The target is a putative ArsR-family transcriptional regulator from Planctomycetota, or possibly one domain of it.

Target sequence: MTSKLDPKVRARCESRAQVIKALAHPSRLVIVEELGRAGEKCVCELADLLGLDMSTTSRHLSQMKEAGILQDEKRGQMTFYRLRAPCILQFLDCIDGVIQQGLESRLKLLR

Starting minibinder sequence: SDDEIEEQIELIELFIEALEDSQDEFQEEWRTADDFNPEEYEQIDDEFDEMISQLKEALAALQS

Here is the predicted structure of the unmutated complex.
Amino acid sequence: MTSKLDPKVRARCESRAQVIKALAHPSRLVIVEELGRAGEKCVCELADLLGLDMSTTSRHLSQMKEAGILQDEKRGQMTFYRLRAPCILQFLDCIDGVIQQGLESRLKLLR
Amino acid sequence: SDDEIEEQIELIELFIEALEDSQDEFQEEWRTADDFNPEEYEQIDDEFDEMISQLKEALAALQS
Repeated sequence: MTSKLDPKVRARCESRAQVIKALAHPSRLVIVEELGRAGEKCVCELADLLGLDMSTTSRHLSQMKEAGILQDEKRGQMTFYRLRAPCILQFLDCIDGVIQQGLESRLKLLR
Repeated sequence: SDDEIEEQIELIELFIEALEDSQDEFQEEWRTADDFNPEEYEQIDDEFDEMISQLKEALAALQS
């Protein structure tokens, strides 16, 4: 069935799924939120924020860059990361809104 | 609207599935890791559990 979709529609859906999969990790969501707040951070700053070692953090950043979420810039011996498309923050706001709407509905039922 | 609620349900279902797949991969990586840190593992695994639980509760509320 999916093979009969318009190729452009299929490519867009596959790209959306790839981005969603790349974000579906608590550490990665923190990275996105912090880069949205600060503009950019180096690997060591993000590792300190997450409480993770450098290799784990670097792997997250590399996979998020590969998925098109982040971009990097090498400055001397340091690599800095920033959001490639700040609109990703709107996706997170949407998720947060759904969670809050569900909580409000449950509170109404409990009253 | 009903269309907006249905789209929210589909988005949340997709994200929950992605989180569960990521958690399974995370657990497998740590089960086979040479340099295991149990505090780091427990912290991240708990964060997965909490996020998945919150989303499942929100999903149940939208579907009731």

All structures and binding effects described here are computed predictions, and none has been measured.

## Variant 1

After D35K, E40D, I44E and E57A, the binder is predicted to hold the target more tightly than the starting design does. On its second helix, I44 only packs against target L52, whereas E44 also hydrogen-bonds to target S27 and H60. D40 keeps its predecessor's contact with target L52 and adds hydrogen bonds to target T56 and the D53 backbone, while binder N37 gains one to target D53. These bonds plausibly outweigh the salt bridge to target R106 that E57A removes. Loop position 35 makes no lasting contact. All four edits are carried forward.

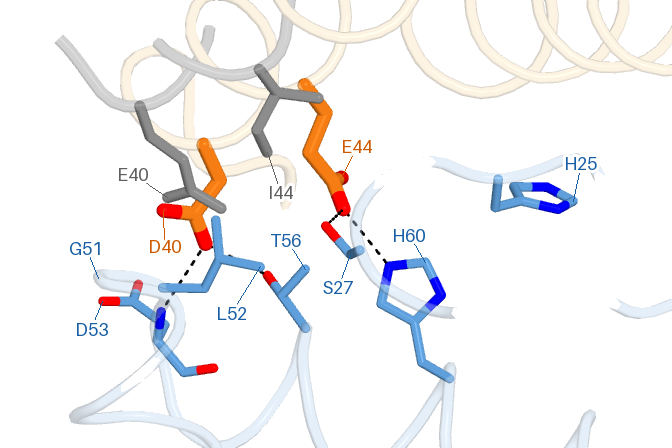
E40D and I44E near target S27, L52, D53, T56 and H60, with old side chains gray, new ones orange and target residues blue. These views use one predicted model apiece and draw its polar contacts as dashes; only those that persist from model to model count as bonds in the text.

## Variant 2

The variant combining I12F, L19N, S22K and E44K is strongly affinity-reducing in the prediction. No reliable complex emerges, so the new contacts are unknown. Lysine cannot accept hydrogen bonds as E44 can, and the first-helix edits alter residues touching target V98 and A24. The edits are discarded.

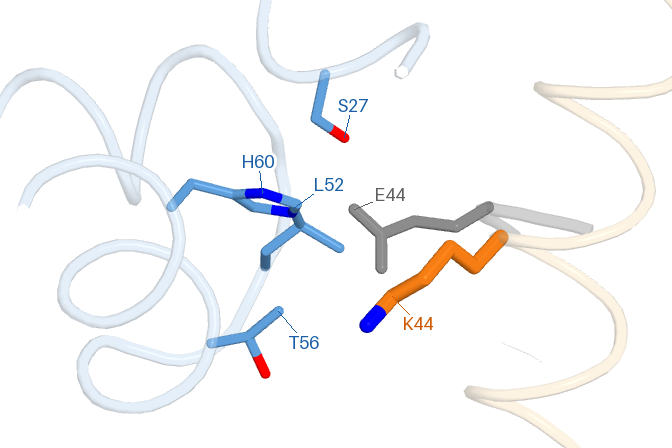
E44K, laid onto the earlier pose, near target S27, L52, T56 and H60.

## Variant 3

Introduced into the binder, S22L, E29R and E44R give a predicted affinity that is severely compromised. The binding arrangement is uncertain. Arginine at binder position 29 would exchange a salt bridge with target R59 for likely repulsion, and position 44 again loses its carboxylate. None is kept.

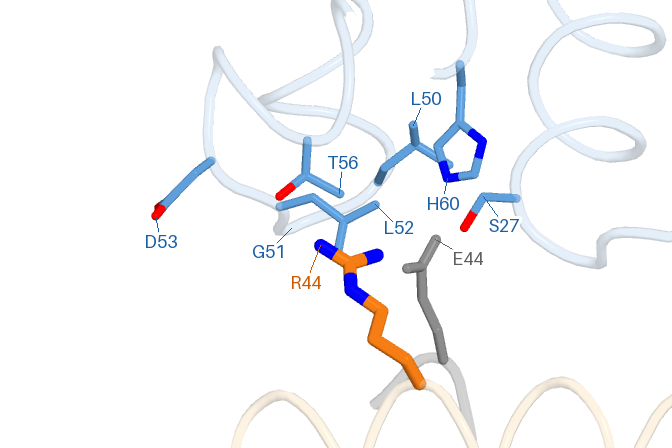
E44R, laid onto the earlier pose, near target S27, L52 and H60.

## Variant 4

The binder bearing S22N is predicted to engage the target more tightly than the best design so far. Serine, on the first helix, hydrogen-bonds to the backbone of target A24. Asparagine preserves this, adds bonds to target K21, including its backbone, and rests against target H25. Its longer amide side chain, both donor and acceptor, probably explains the gain. S22N is carried forward.

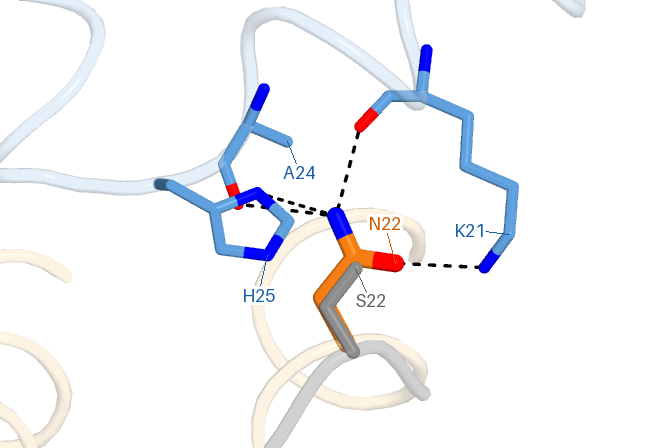
S22N beside target K21, A24 and H25.

## Variant 5

Introduce L19N, Q43M, F48Y and A57D, and the prediction is a steep decline in binding. The binder cannot be placed with confidence. Asparagine is a polar substitute for the leucine covering target A24, and methionine cannot reproduce the hydrogen bond from binder Q43 to the target L50 backbone. Either might contribute, and the set is dropped.

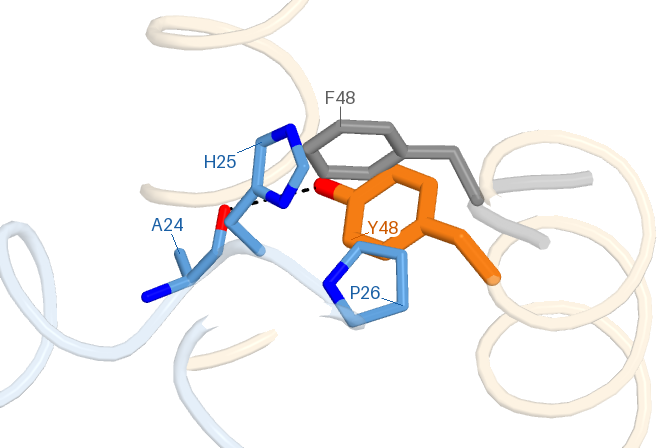
F48Y beside target A24, H25 and P26.

## Variant 6

Consider E17D, N22S, D40E and E47D, which together tend to worsen predicted binding. S22 retains only the bond to the target A24 backbone, undoing the previous gain. E40 keeps the hydrogen bonds of D40, but binder N37 loses its bond to target D53. D47 still touches target P26, and binder position 17 has no stable partner. The edits are not retained.

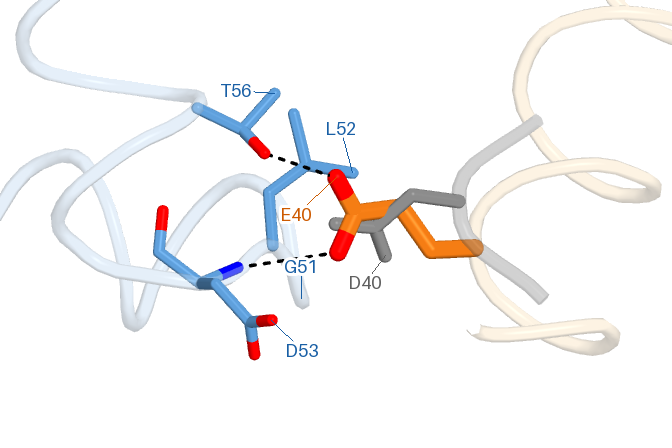
D40E beside target L52, D53 and T56.

## Variant 7

After A61G, the binder is expected to hold the target about as tightly as the best design so far. Near the end of the second helix, alanine and glycine both merely graze target G102 and S105, so the methyl group appears dispensable. Alanine stays for now.

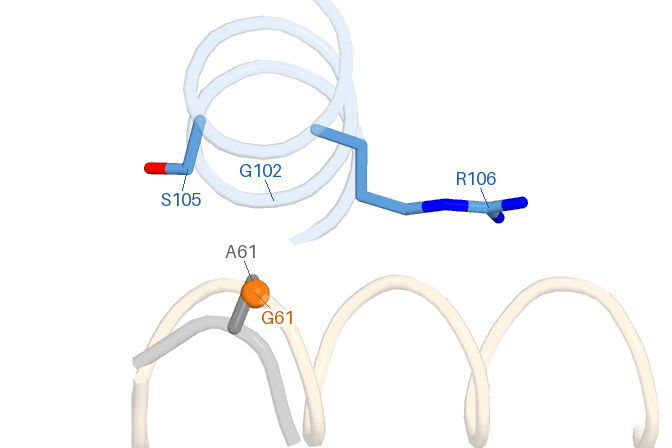
A61G near target G102, S105 and R106.

## Variant 8

In the modelled complex, the variant with Q8G, N37T and F48L sharply reduces affinity. G8 loses glutamine's light contact with target V98 and Q101, T37 lacks the hydrogen bond to target D53, and L48 touches target P26 but no longer H25. The binder also shifts, breaking the bonds from its N22 to the target backbone. This combined loss of anchoring may be responsible, and the edits are discarded.

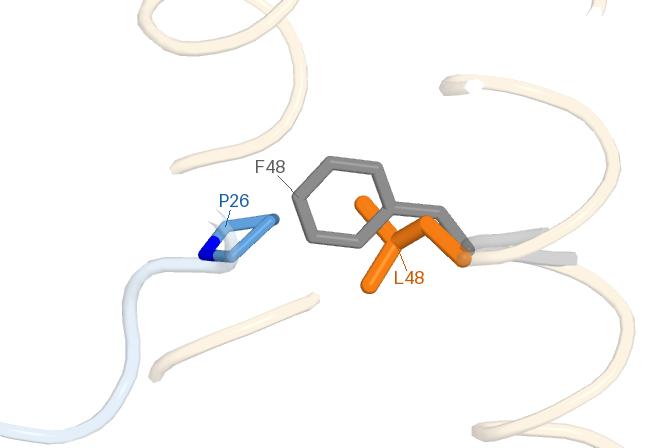
F48L near target P26, with the old binder laid onto the new pose.

## Variant 9

Together, F15I, A18K, E47K and F48Y leave the predicted affinity badly compromised. On the first helix, F15 spans target L23, A24, L29, F91 and I95, whereas the smaller isoleucine reaches only F91 and I95. K18 lies against target K21, which is also positively charged. New hydrogen bonds from K47 to target S27 and from Y48 to target H25 apparently cannot compensate. None is kept.

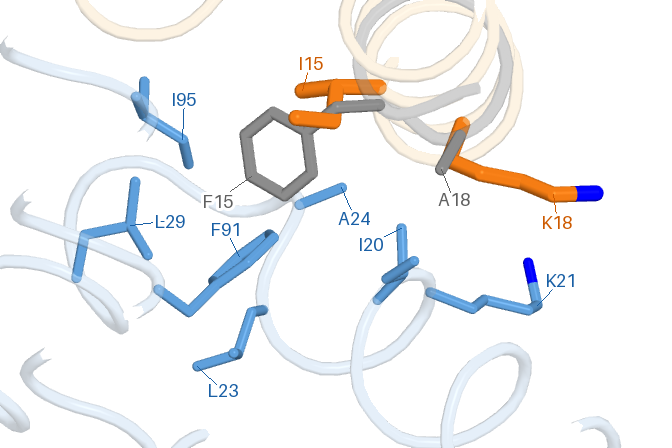
F15I and A18K among target K21, L23, A24, L29, F91 and I95.

## Variant 10

The binder bearing F26D, F48L and A61G engages the target more tightly, by prediction, than the best design so far. F26, on the first helix, has no stable partner, but aspartate hydrogen-bonds to target H25 and forms a salt bridge with target R59. Here L48 preserves phenylalanine's packing against target H25 and P26. Since A61G alone is neutral, D26 is a plausible source of the gain, although it is not tested separately. All three edits are carried forward.

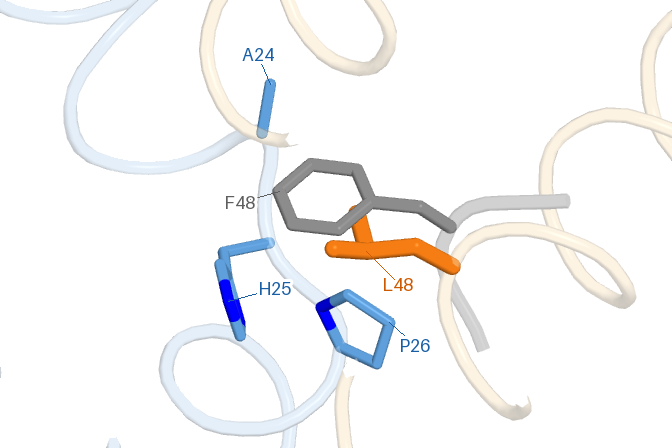
F48L beside target A24, H25 and P26.

## Variant 11

With Q8A, L19A, N37S and Q43L comes a large decline in predicted binding. No dependable arrangement is found. The edits replace hydrogen-bonding partners of target Q101, D53 and the L50 backbone, and shrink the side chain covering target A24, so the loss may be cumulative. The set is dropped.

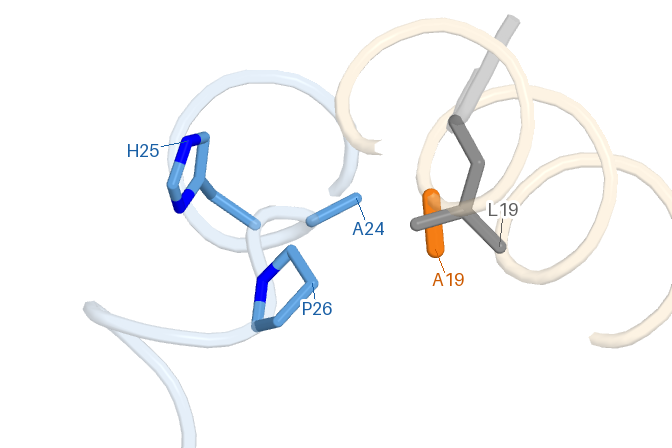
L19A near target A24, H25 and P26.

## Variant 12

Taken together, L19S, N22Y and E44D greatly worsen predicted binding. The binder's placement is unresolved. Aspartate keeps the charge of E44 but may be too short to reach target S27 and H60. The other edits remove the leucine and amide that meet target A24, so the cause remains ambiguous. None is retained.

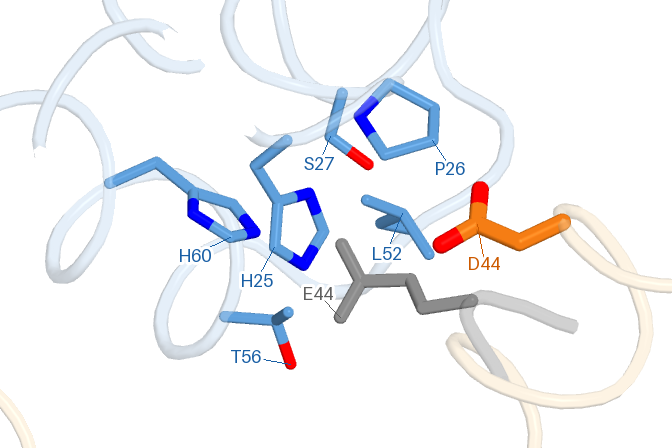
E44D, laid onto the earlier pose, near target S27, L52 and H60.

## Variant 13

After A18V, E29D and D40I, the binder is predicted to hold the target far more loosely than the best design so far. The model settles on no trustworthy complex. Isoleucine cannot make the side-chain hydrogen bonds of D40 to target T56 and the D53 backbone, a likely cost, though the other edits may contribute. All are discarded.

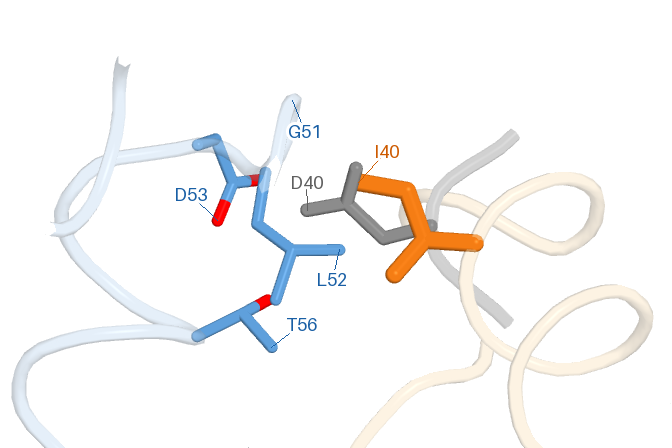
D40I beside target L52, D53 and T56.

## Variant 14

The variant with N22S, D26F and G61A causes a large reduction in computed affinity. These reversions remove the bond from binder N22 to the target K21 backbone and the links from binder D26 to target H25 and R59. Because position 61 matters little alone, the result points to the polar pair on the first helix. The reversions are not kept.

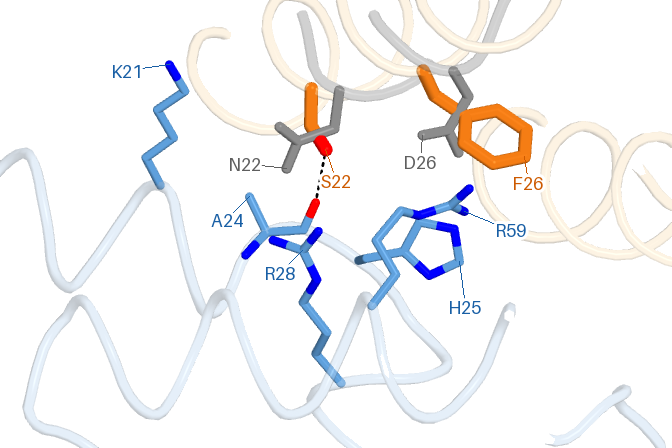
N22S and D26F near target K21, A24, H25 and R59.

## Variant 15

Introducing D40E, L48F, A57E and G61A compromises the predicted affinity. E57 restores the salt bridge to target R106, and F48 packs much as leucine does. However, binder D26 loses its bridge to target R59 and, as in variant 6, binder N37 loses its bond to target D53. The shorter acid at position 40 may better accommodate N37. The edits are dropped.

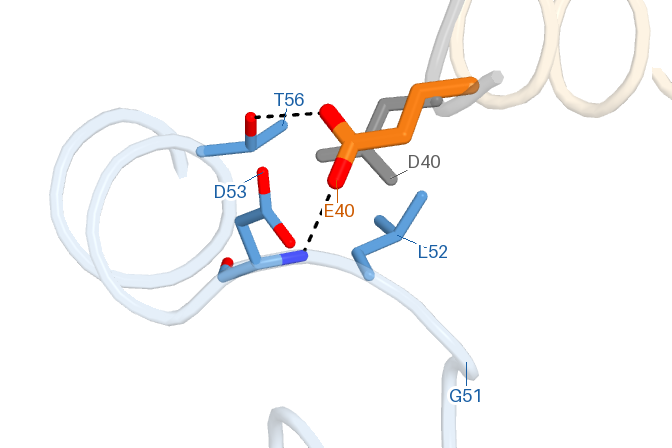
D40E near target L52, D53 and T56.

## Variant 16

The binder bearing L19A, E29K and E44A is expected to engage the target much less tightly than the best design so far. A19 only brushes target A24, K29 places a like charge beside target R59, and A44 loses all of glutamate's contacts, including the bonds to target S27 and H60. Each is a plausible liability, and none is kept.

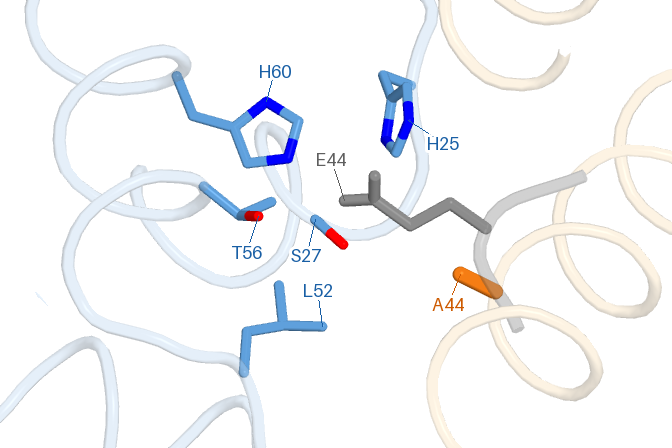
E44A near target H25, S27, L52 and H60.

## Variant 17

Introduce K56R, and there is essentially no shift in predicted binding. Neither lysine nor arginine at this second-helix position makes lasting contact with the target, which probably explains the indifference. Lysine stays.

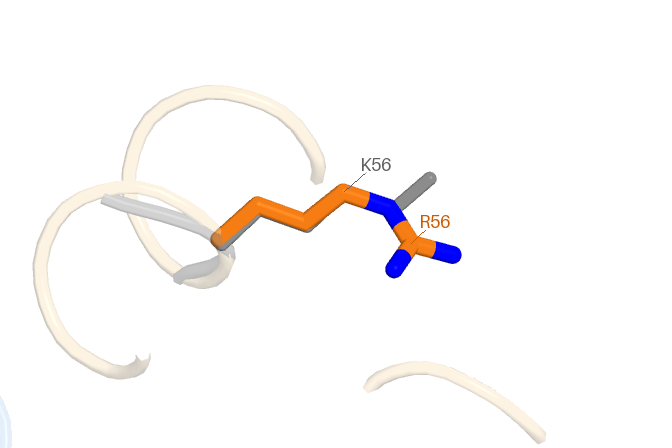
K56R, with no target residue close enough to draw.

## Variant 18

Consider E25D, E29I, E39R and Q54V, which jointly improve predicted binding. D25 preserves the salt bridge to target K21, and binder position 39 remains without a stable partner. V54 only skims target I99, against which glutamine packs, and L103. I29 gives up the bridge to target R59, as does binder D26. The contacts do not explain the gain, but they suggest that these bridges are dispensable. All four edits are carried forward.

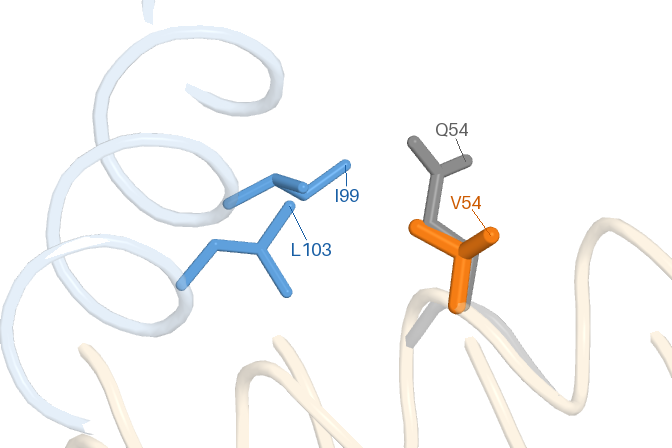
Q54V near target I99 and L103.

## The resulting design

Variant 18 is the best design overall, with a confidently modelled interface and predicted binding far stronger than that of the starting design.

Final sequence: SDDEIEEQIELIELFIEALEDNQDDDQEIWRTADKFNPRDYEQEDDELDEMISVLKAALAGLQS

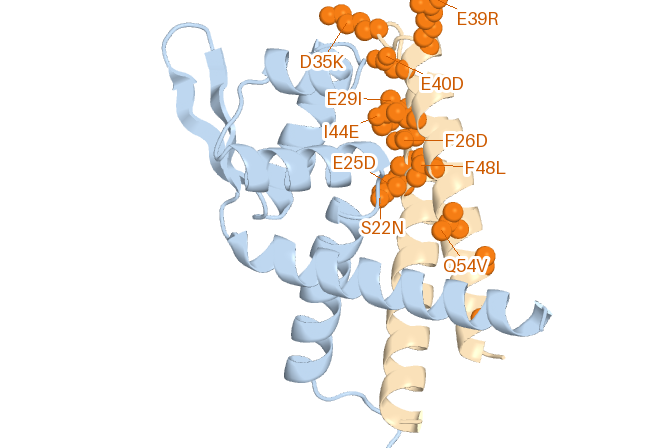
The final complex, with the target pale blue, the binder pale orange and side chains that differ from the start as orange spheres.

## What the target wants

The predictions favor a nonpolar core bordered by well-placed hydrogen bonds. Binder F15 covers target I20, A24, L29 and I95, while binder L19 rests on target A24. Binder L48 and M51 meet target P26, and binder L11, I12, L55 and A58 cover the target surface around F91, V98 and I99.

Among the binder's polar positions, they favor asparagine at 22 for the target K21 and A24 backbone, aspartate at 26 for target H25, asparagine at 37 and aspartate at 40 for the target region around D53 and T56, and glutamate at 44 for target S27 and H60. Only the preference for N22 rests on an isolated edit. Salt bridges to target R59 and R106 appear optional, and binder positions 56 and 61 tolerate the conservative edits tried.

The predictions argue against shrinking binder F15, making L19 small or polar, placing positive charge at binder position 29 beside target R59, or replacing N37, D40 or E44. These cautions all come from combined edits, so the cost of each alone remains uncertain.